An antibody Fv against a Rib/alpha-like domain, step by step

The starting design was an antibody Fv that sat across several strands and neighbouring loops of its target, a Rib/alpha-like domain-containing protein from Lactobacillales. All structures here were modelled, and every effect on binding is a prediction rather than a measurement.

Target sequence: DTYTGTQTEPGKNPSDPTSVTVPKTQADDFTPKGQDVPAKVGGTPKAEDGISNKGDLPSGTTYEWKDEPDTTTPGDKPATVVVTYPDGSKDEVPVTVKVTEPAKEDSVPP

Starting design: VH: QVQLVQSGAEVKKPGSSVKVSCKASGGLFPKALISWVRQAPGQGLEWMGGIVTKHDFTNYAQKFQGRVTITADESTSTAYMELSSLRSEDTAVYYCARGPEPYGAGSNGLDVWGQGTLVTVSS VL: AIRMTQSPSSVSASVGDRVTITCRASQGVSNYFAWYQQKPGRAPKLLISTGSSLGSGVPSRFSGGGSGRGFTLTISSLQLEDFATYYCQQQYYWPWTFGQGTKVEIK

Computed backbone of the complex, before any changes:
Amino acid sequence: DTYTGTQTEPGKNPSDPTSVTVPKTQADDFTPKGQDVPAKVGGTPKAEDGISNKGDLPSGTTYEWKDEPDTTTPGDKPATVVVTYPDGSKDEVPVTVKVTEPAKEDSVPP
Amino acid sequence: QVQLVQSGAEVKKPGSSVKVSCKASGGLFPKALISWVRQAPGQGLEWMGGIVTKHDFTNYAQKFQGRVTITADESTSTAYMELSSLRSEDTAVYYCARGPEPYGAGSNGLDVWGQGTLVTVSS
Amino acid sequence: AIRMTQSPSSVSASVGDRVTITCRASQGVSNYFAWYQQKPGRAPKLLISTGSSLGSGVPSRFSGGGSGRGFTLTISSLQLEDFATYYCQQQYYWPWTFGQGTKVEIK
């Protein structure tokens, strides 16, 4: 839904304890939460898998990595999901991409 | 502008716990990474873990996993680090430090530091 | 964890000298590194941030270079206030790790 009004009357004193500033953007209104993203060496993990509460976000929200995670080496990699709302506003959500190697028994013959 | 003020020095016995506070007095920090870094006497800097409270993000260095808990209270702009099962080698100055808001915006350097809290662990 | 190895461990230099400190990572960390200055009894101060950007209020005689595994901090004309210990830090892997430090002593 388009959100175009204010909930306060024109000229209302901001110090009024019942006055609430209406959010201007969807990024101001929603709070995405991060979660760990597993990946295998060489994998291409999806940014959307880093957001644990996608169901709370508006329809049409998109997800992309700020910088593509480096999955060429194992380890815990800092990463950031850019959450873009239908109104064009954005949140940047920290996550950890946990890169692991495939199981050793399968990859190293005796 | 933004200042990080830590709780005072503590003397602890082995096996006990310590909880150090870090209050941000000059601005909002819910989207910043708040890190805890310690420095044993005569030694270098060691990152222990960090928190970004807005997005439910924490990460702990494996060395401290299971002994360290980092939390924050956004309403008071205060972060906490609790270290349990203390040993003599945990004697150190513990710093809180903050990077830019929002975390991940291309620069992650810790540009605001608390004054440090000396924790001494002795029998 | 990623090891960050600084060299030299210490350096003695005169006011006006050019001082270069190097830092080598055990694995590539792209441009996700920082340099800090620490004077005795004080908290560290950020000098160089990610991508070799100068921190706020840092004199232009400080510069950072390198990427991948090898990084430098250069002080183009050493001043008396630059007596300190310098630490590199990588920010590409968790946990973030620091180098062991380089003490700069003024002759």

Binder residues carry H: or L: for the heavy or light chain, and target residues have no prefix. Numbering runs sequentially along each chain.

In CDR-H2, H:Val52, H:His55 and H:Phe57 gathered around the target's Pro94, joined by H:Tyr103 from CDR-H3, while H:Asp56 paired with Lys33. In CDR-L3, L:Tyr92 reached Asp70, L:Tyr93 met Thr73 and Lys77, and L:Trp94 lay against Asp76, Pro78 and Thr96.

The first step swapped L:Trp94 to His. Besides packing on those residues, the tryptophan had hydrogen-bonded to Thr96 and, backbone to backbone, to Asp76. The variant ranked far lower and could not be placed reliably on the target. Histidine's smaller, more polar ring probably could not cover the surface that the indole had spanned.

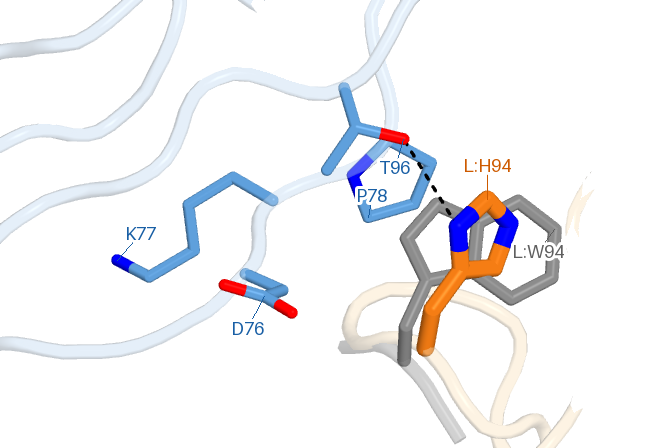
L:Trp94 to His, with the old side chain gray, the new one orange and target residues Asp76, Lys77, Pro78 and Thr96 blue. Only one of the repeated predictions is pictured each time, with dashes for its possible hydrogen bonds; the description keeps to bonds found in a majority of the models.

Next, H:Phe57 to Gly removed a ring that had rested on Pro94 and Val95. This came out far behind in the prediction, with no dependable binding arrangement. Glycine offers no side chain and makes a loop more flexible, so both packing and loop shape may have suffered.

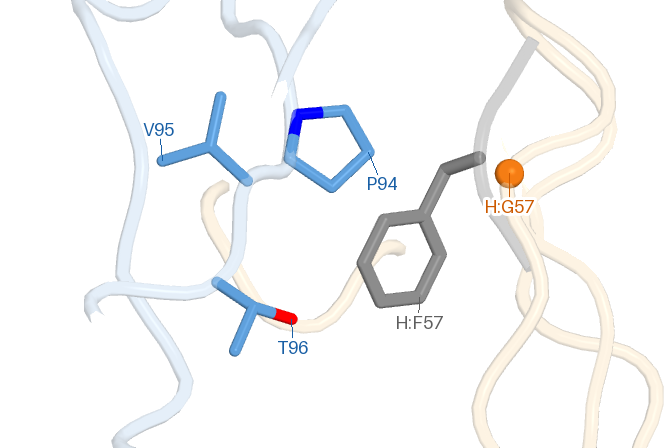
H:Phe57 to Gly, laid onto the earlier pose beside Pro94, Val95 and Thr96.

L:Tyr92 to Asn replaced a residue that had packed against Asp70 and hydrogen-bonded to it. The variant ranked higher and became the best design so far. The asparagine only grazed Asp70, Asp76, Lys77 and Pro78, so its contacts do not explain the gain. A compact polar group may simply have been easier to accommodate beside these charged residues.

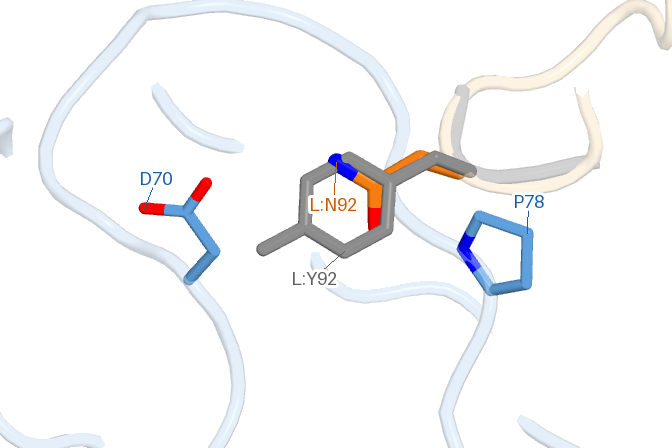
L:Tyr92 to Asn, near Asp70 and Pro78.

With L:Asn92 carried forward, L:Trp94 to Thr changed the residue covering Asp76, Pro78 and Thr96. It underperformed badly in silico, and its position on the target was uncertain. Threonine can form hydrogen bonds, but its short branched side chain presumably lacked the necessary reach and area.

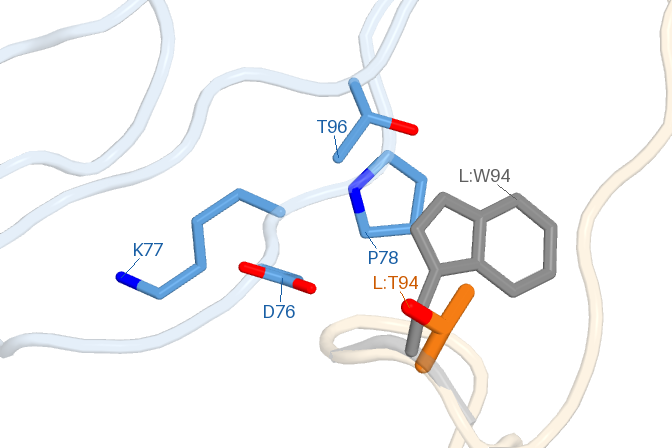
L:Trp94 to Thr, laid onto the earlier pose beside Asp76, Lys77, Pro78 and Thr96.

The neighbouring tyrosine, which hydrogen-bonded to Thr73 and now lay against Gly75 as well as Lys77, was changed by the swap L:Tyr93 to Arg. This was predicted to be very harmful. Arginine still packed on Lys77, but it lost the Thr73 bond and brought a positive charge close to the lysine's own. Both effects probably contributed.

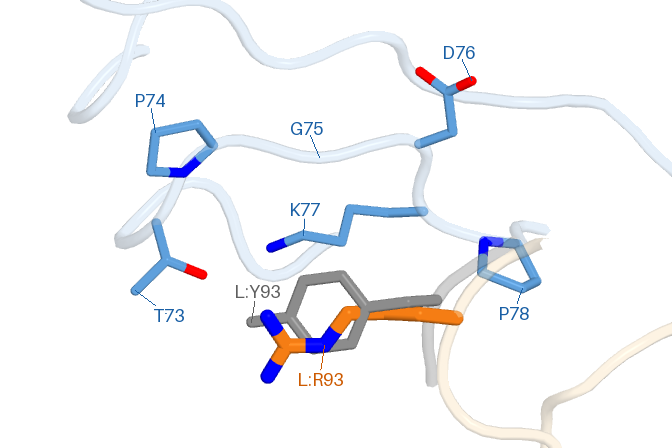
L:Tyr93 to Arg, along the target stretch from Thr73 to Pro78.

In CDR-H3, H:Tyr103 to Arg replaced a ring that had touched Pro94. The design ranked lower. Arginine lay on Pro78 and Ala79 and bonded to the Pro78 backbone. Elsewhere, H:Lys54 gained a salt bridge to Asp91 and H:Pro102 a backbone hydrogen bond to Thr80, but H:Glu101 came close to Glu92. That repulsion and the lost Pro94 contact may have outweighed the additions.

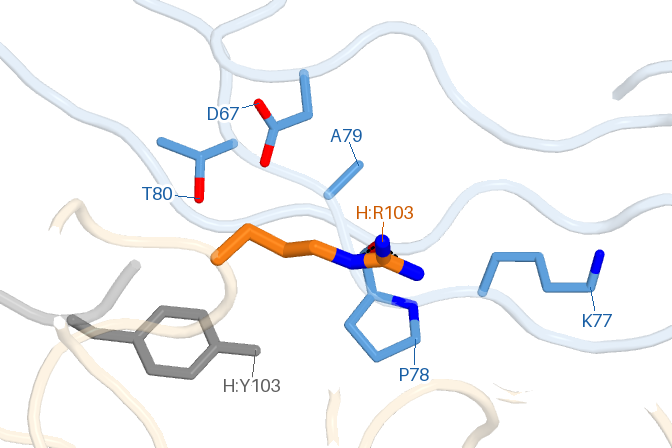
H:Tyr103 to Arg near Pro78, Ala79 and Thr80, with the old binder laid onto the new pose.

H:Tyr103 to Asn took the same ring away from Pro94. It fell far behind the best design so far in the prediction. No trustworthy pose emerged, so there were no contacts to explain the result, though a short polar amide may be a poor partner for proline's nonpolar ring.

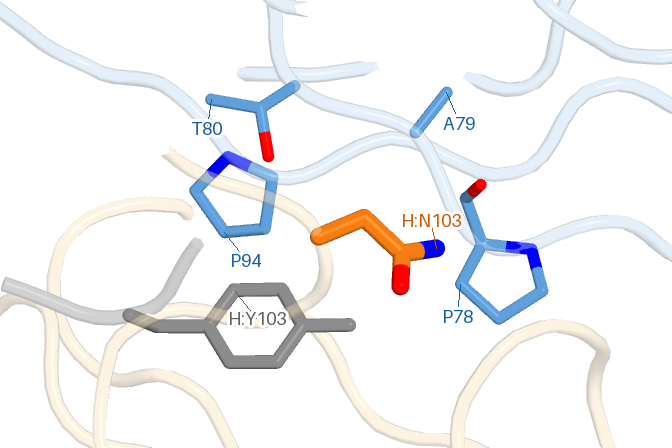
H:Tyr103 to Asn, laid onto the earlier pose beside Pro78, Ala79, Thr80 and Pro94.

Another step swapped L:Trp94 to Ser, removing the indole from Asp76, Pro78 and Thr96. The variant ranked far lower, with no convincing placement. As with threonine, a small hydroxyl-bearing side chain seemed unable to stand in for a broad, flat surface.

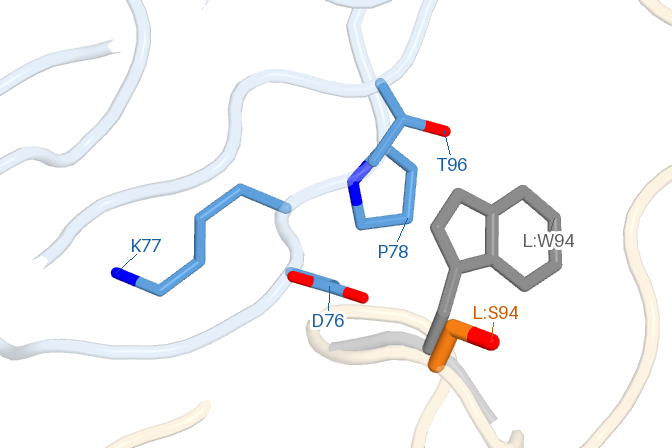
L:Trp94 to Ser, laid onto the earlier pose beside Asp76, Lys77, Pro78 and Thr96.

H:Asp56 to Gly and L:Tyr93 to Asp came together. The old aspartate had formed a salt bridge with Lys33, and the tyrosine had met Thr73, Gly75 and Lys77. The pair underperformed by a wide margin in silico. The binder shifted, H:Gly56 had no lasting contact, L:Asp93 kept only Gly75, and H:His55 let go of Pro32 and Asp91. Losing the tyrosine is a plausible cause, but the swaps cannot be separated.

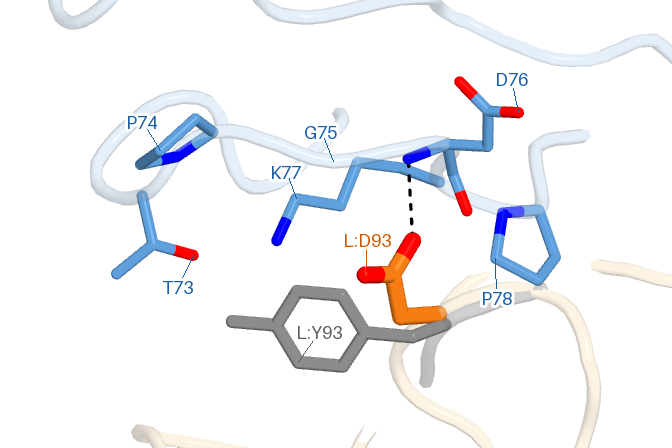
L:Tyr93 to Asp, along the target stretch from Thr73 to Pro78.

L:Trp94 to Tyr put a different aromatic where the indole had met Asp76, Pro78 and Thr96. It came out behind in the prediction, though less severely than the earlier replacements here. Tyrosine kept a backbone bond to Asp76 and packing on Asp76 and Pro78, but missed Thr96. Meanwhile H:Tyr103 moved from Pro94 to Pro78, and L:Tyr93 picked up Asp76. A large single ring apparently did only part of tryptophan's job.

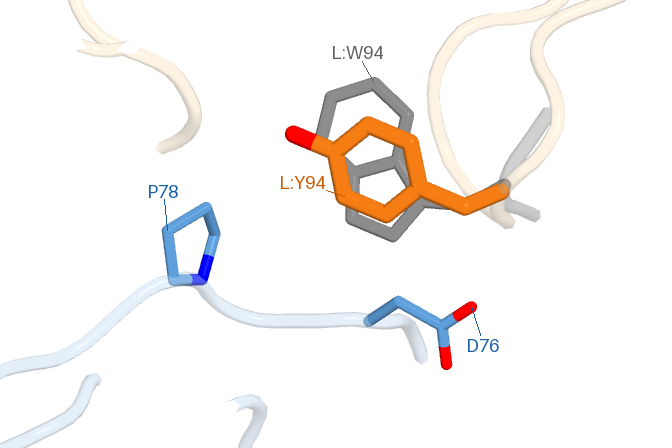
L:Trp94 to Tyr near Asp76 and Pro78, with the old binder laid onto the new pose.

The next step combined H:Tyr103 to Asp with L:Trp94 to Arg, exchanging the ring on Pro94 and the indole on Asp76, Pro78 and Thr96 for charged groups. It was predicted to be very harmful and gave no reliable complex. Charges are costly to bury against prolines, although losing the tryptophan might have been enough alone.

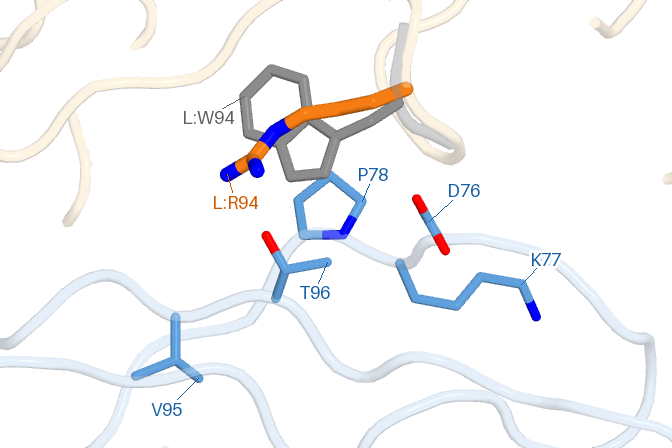
L:Trp94 to Arg, laid onto the earlier pose beside Asp76, Pro78, Val95 and Thr96.

H:His55 to Arg was paired with L:Asn92 to Gln. The histidine had bonded to the Pro32 backbone and nestled among Pro32, Asp91, Val93 and Pro94, whereas the asparagine only brushed the target. This design ranked far lower, and how it sat was unresolved. A long arginine may not have fitted the histidine's niche, but neither swap was tested alone.

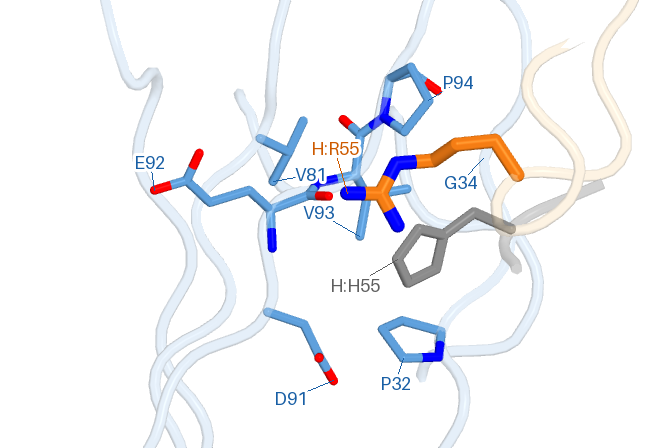
H:His55 to Arg, laid onto the earlier pose among Pro32, Asp91, Val93 and Pro94.

L:Tyr93 to Leu replaced the side chain that bonded to Thr73 and rested on Gly75 and Lys77. The variant underperformed in silico. Leucine preserved the packing but had no hydroxyl to offer Thr73, which suggests that the bond mattered. The penalty was milder than with arginine, as might be expected of an uncharged group beside a lysine.

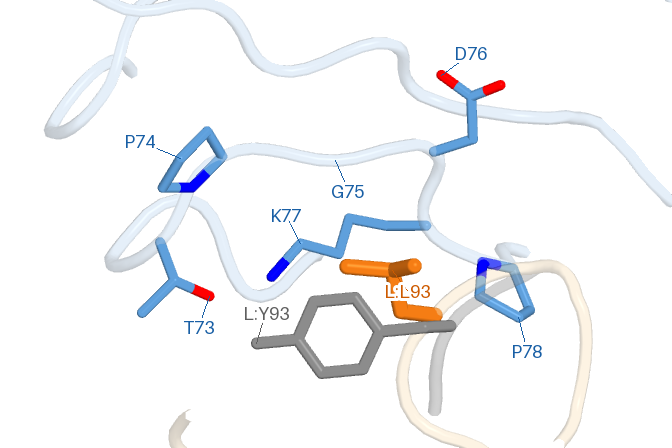
L:Tyr93 to Leu, along the target stretch from Thr73 to Pro78.

H:Asp56 to Leu removed the acid that had leaned on Lys33 and formed a salt bridge with it. This came out ahead in the prediction and joined L:Asn92 in the best design so far. Leucine itself found no steady partner. However, H:Lys54 gained a salt bridge to Asp91, H:Tyr103 reached Pro78 and L:Gln27 bonded to the Pro74 backbone, while H:His55 left Pro32 and Asp91. The benefit probably came from this wider resettling, and the Lys33 bridge appeared dispensable.

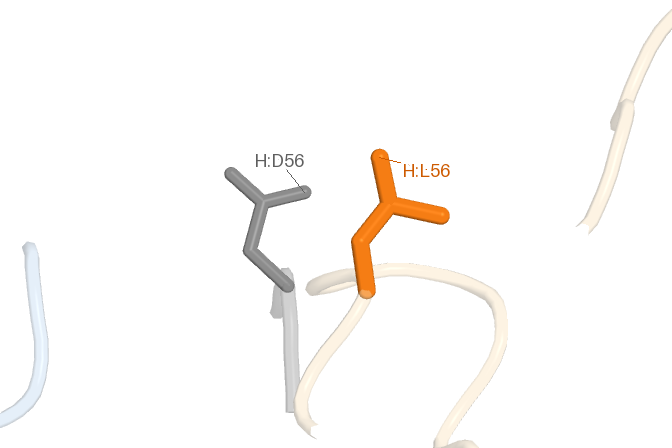
H:Asp56 to Leu, with the old binder laid onto the new pose and no target residue near enough to draw.

On that background, H:Glu101 to Ile and H:Tyr103 to Gly were made together. The glutamate now sat near the like-charged Glu92, while the tyrosine lay on Pro78 with a backbone bond to Thr80. The pair outperformed the best design so far in silico, and both swaps were kept. H:Ile101 packed against Pro94, H:Gly103 hardly met the target, H:Pro102 settled on Pro78, and L:Tyr32 bonded to Asp67. Trading repulsion for nonpolar packing probably helped, and glycine may have given the loop room, but neither swap can take the credit alone.

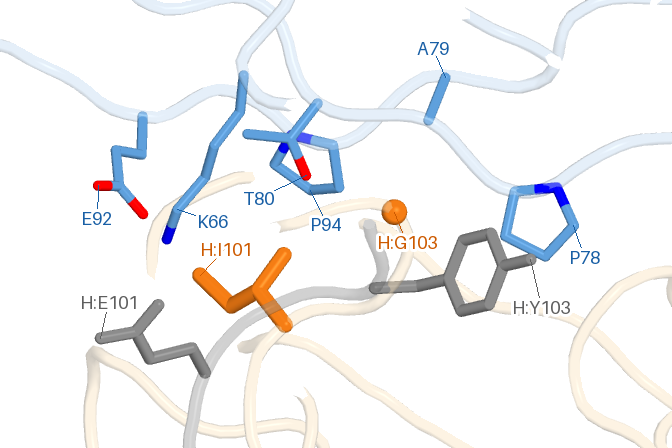
H:Glu101 to Ile and H:Tyr103 to Gly, near Pro78, Thr80, Glu92 and Pro94.

In CDR-L1, L:Ser30 to Asn altered a residue that only skimmed Asp70. The swap was predicted to be harmless, ranking about level, and was not kept. Asparagine made the same glancing contact, so little seemed to depend on this edge position.

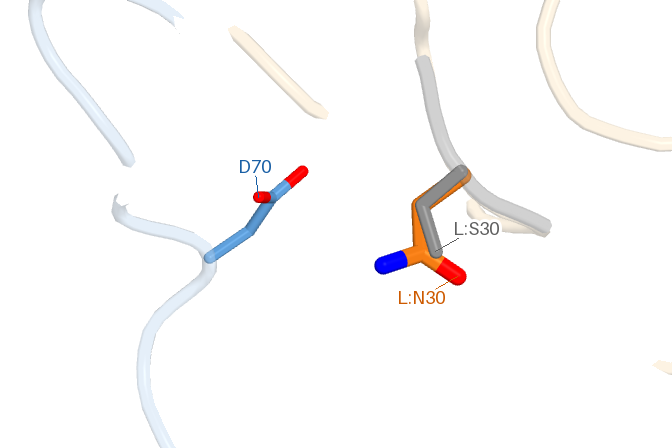
L:Ser30 to Asn, beside Asp70.

L:Asn92 to Ile replaced an amide that had by now formed a hydrogen bond to Asp70. The variant ranked far lower. Isoleucine pressed against Asp70 without bonding to it, and L:Gln27 lost its bond to Pro74. A nonpolar group probably shielded the carboxylate from water while offering nothing in return.

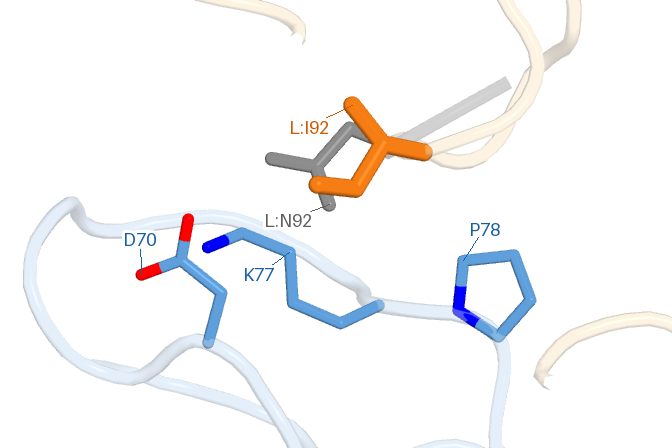
L:Asn92 to Ile, near Asp70, Lys77 and Pro78.

H:Thr53 to Ser trimmed a CDR-H2 residue that had no consistent contact with the target. It came out about even in the prediction, and threonine stayed. Serine found no partner either, so the missing methyl group probably mattered little.

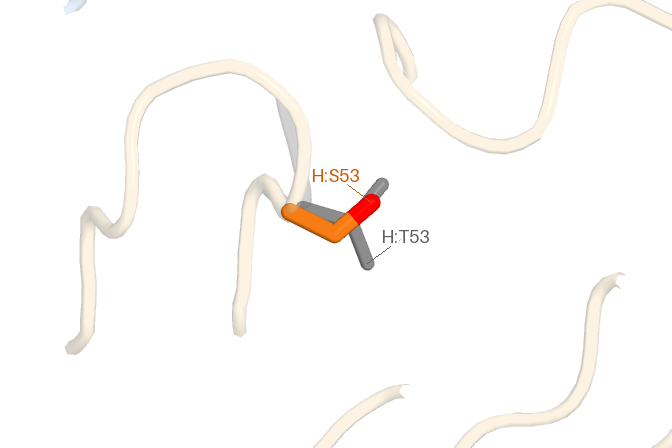
H:Thr53 to Ser, with no target residue near enough to draw.

The best design overall carried L:Tyr92 to Asn, H:Asp56 to Leu, H:Glu101 to Ile and H:Tyr103 to Gly. It ranked far higher than the start, and its interface was predicted with confidence.

Final design: VH: QVQLVQSGAEVKKPGSSVKVSCKASGGLFPKALISWVRQAPGQGLEWMGGIVTKHLFTNYAQKFQGRVTITADESTSTAYMELSSLRSEDTAVYYCARGPIPGGAGSNGLDVWGQGTLVTVSS VL: AIRMTQSPSSVSASVGDRVTITCRASQGVSNYFAWYQQKPGRAPKLLISTGSSLGSGVPSRFSGGGSGRGFTLTISSLQLEDFATYYCQQQNYWPWTFGQGTKVEIK

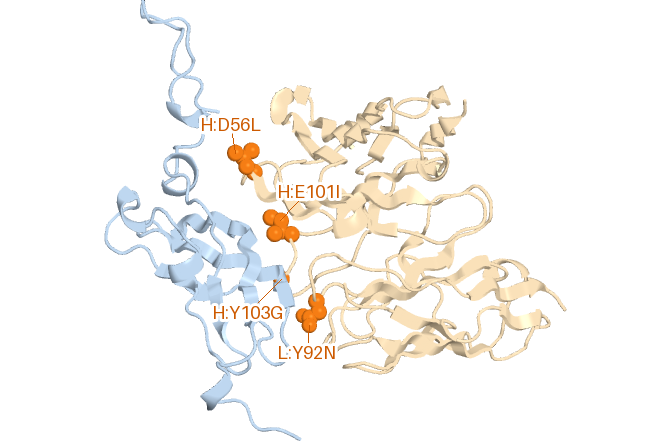
The whole final complex, with the target pale blue, the binder pale orange and the side chains that differ from the start as orange spheres.

Against this target, the predictions favor a CDR-L3 with tryptophan at L:94, spanning Asp76, Pro78 and Thr96. Every replacement ranked lower, with tyrosine losing least. They favor tyrosine at L:93, which combines packing on Gly75 and Lys77 with a hydrogen bond to Thr73, and a compact polar partner for Asp70 at L:92. Hydrogen bonds from L:Gln27 and L:Tyr32 supported this side of the modelled interface.

On the heavy chain, they favor a largely nonpolar cluster around Pro94, made of H:Val52, H:His55, H:Phe57 and H:Ile101, flanked by H:Lys54 at Asp91 and H:Pro102 at Pro78. Leucine is preferred to aspartate at H:56, while glycine at H:103 is supported only alongside H:Ile101. The things to avoid, by these predictions, are shrinking L:Trp94 or H:Phe57, putting a charged or short polar side chain at H:103, setting a nonpolar one against Asp70, and bringing like charges close to Lys77 or Glu92.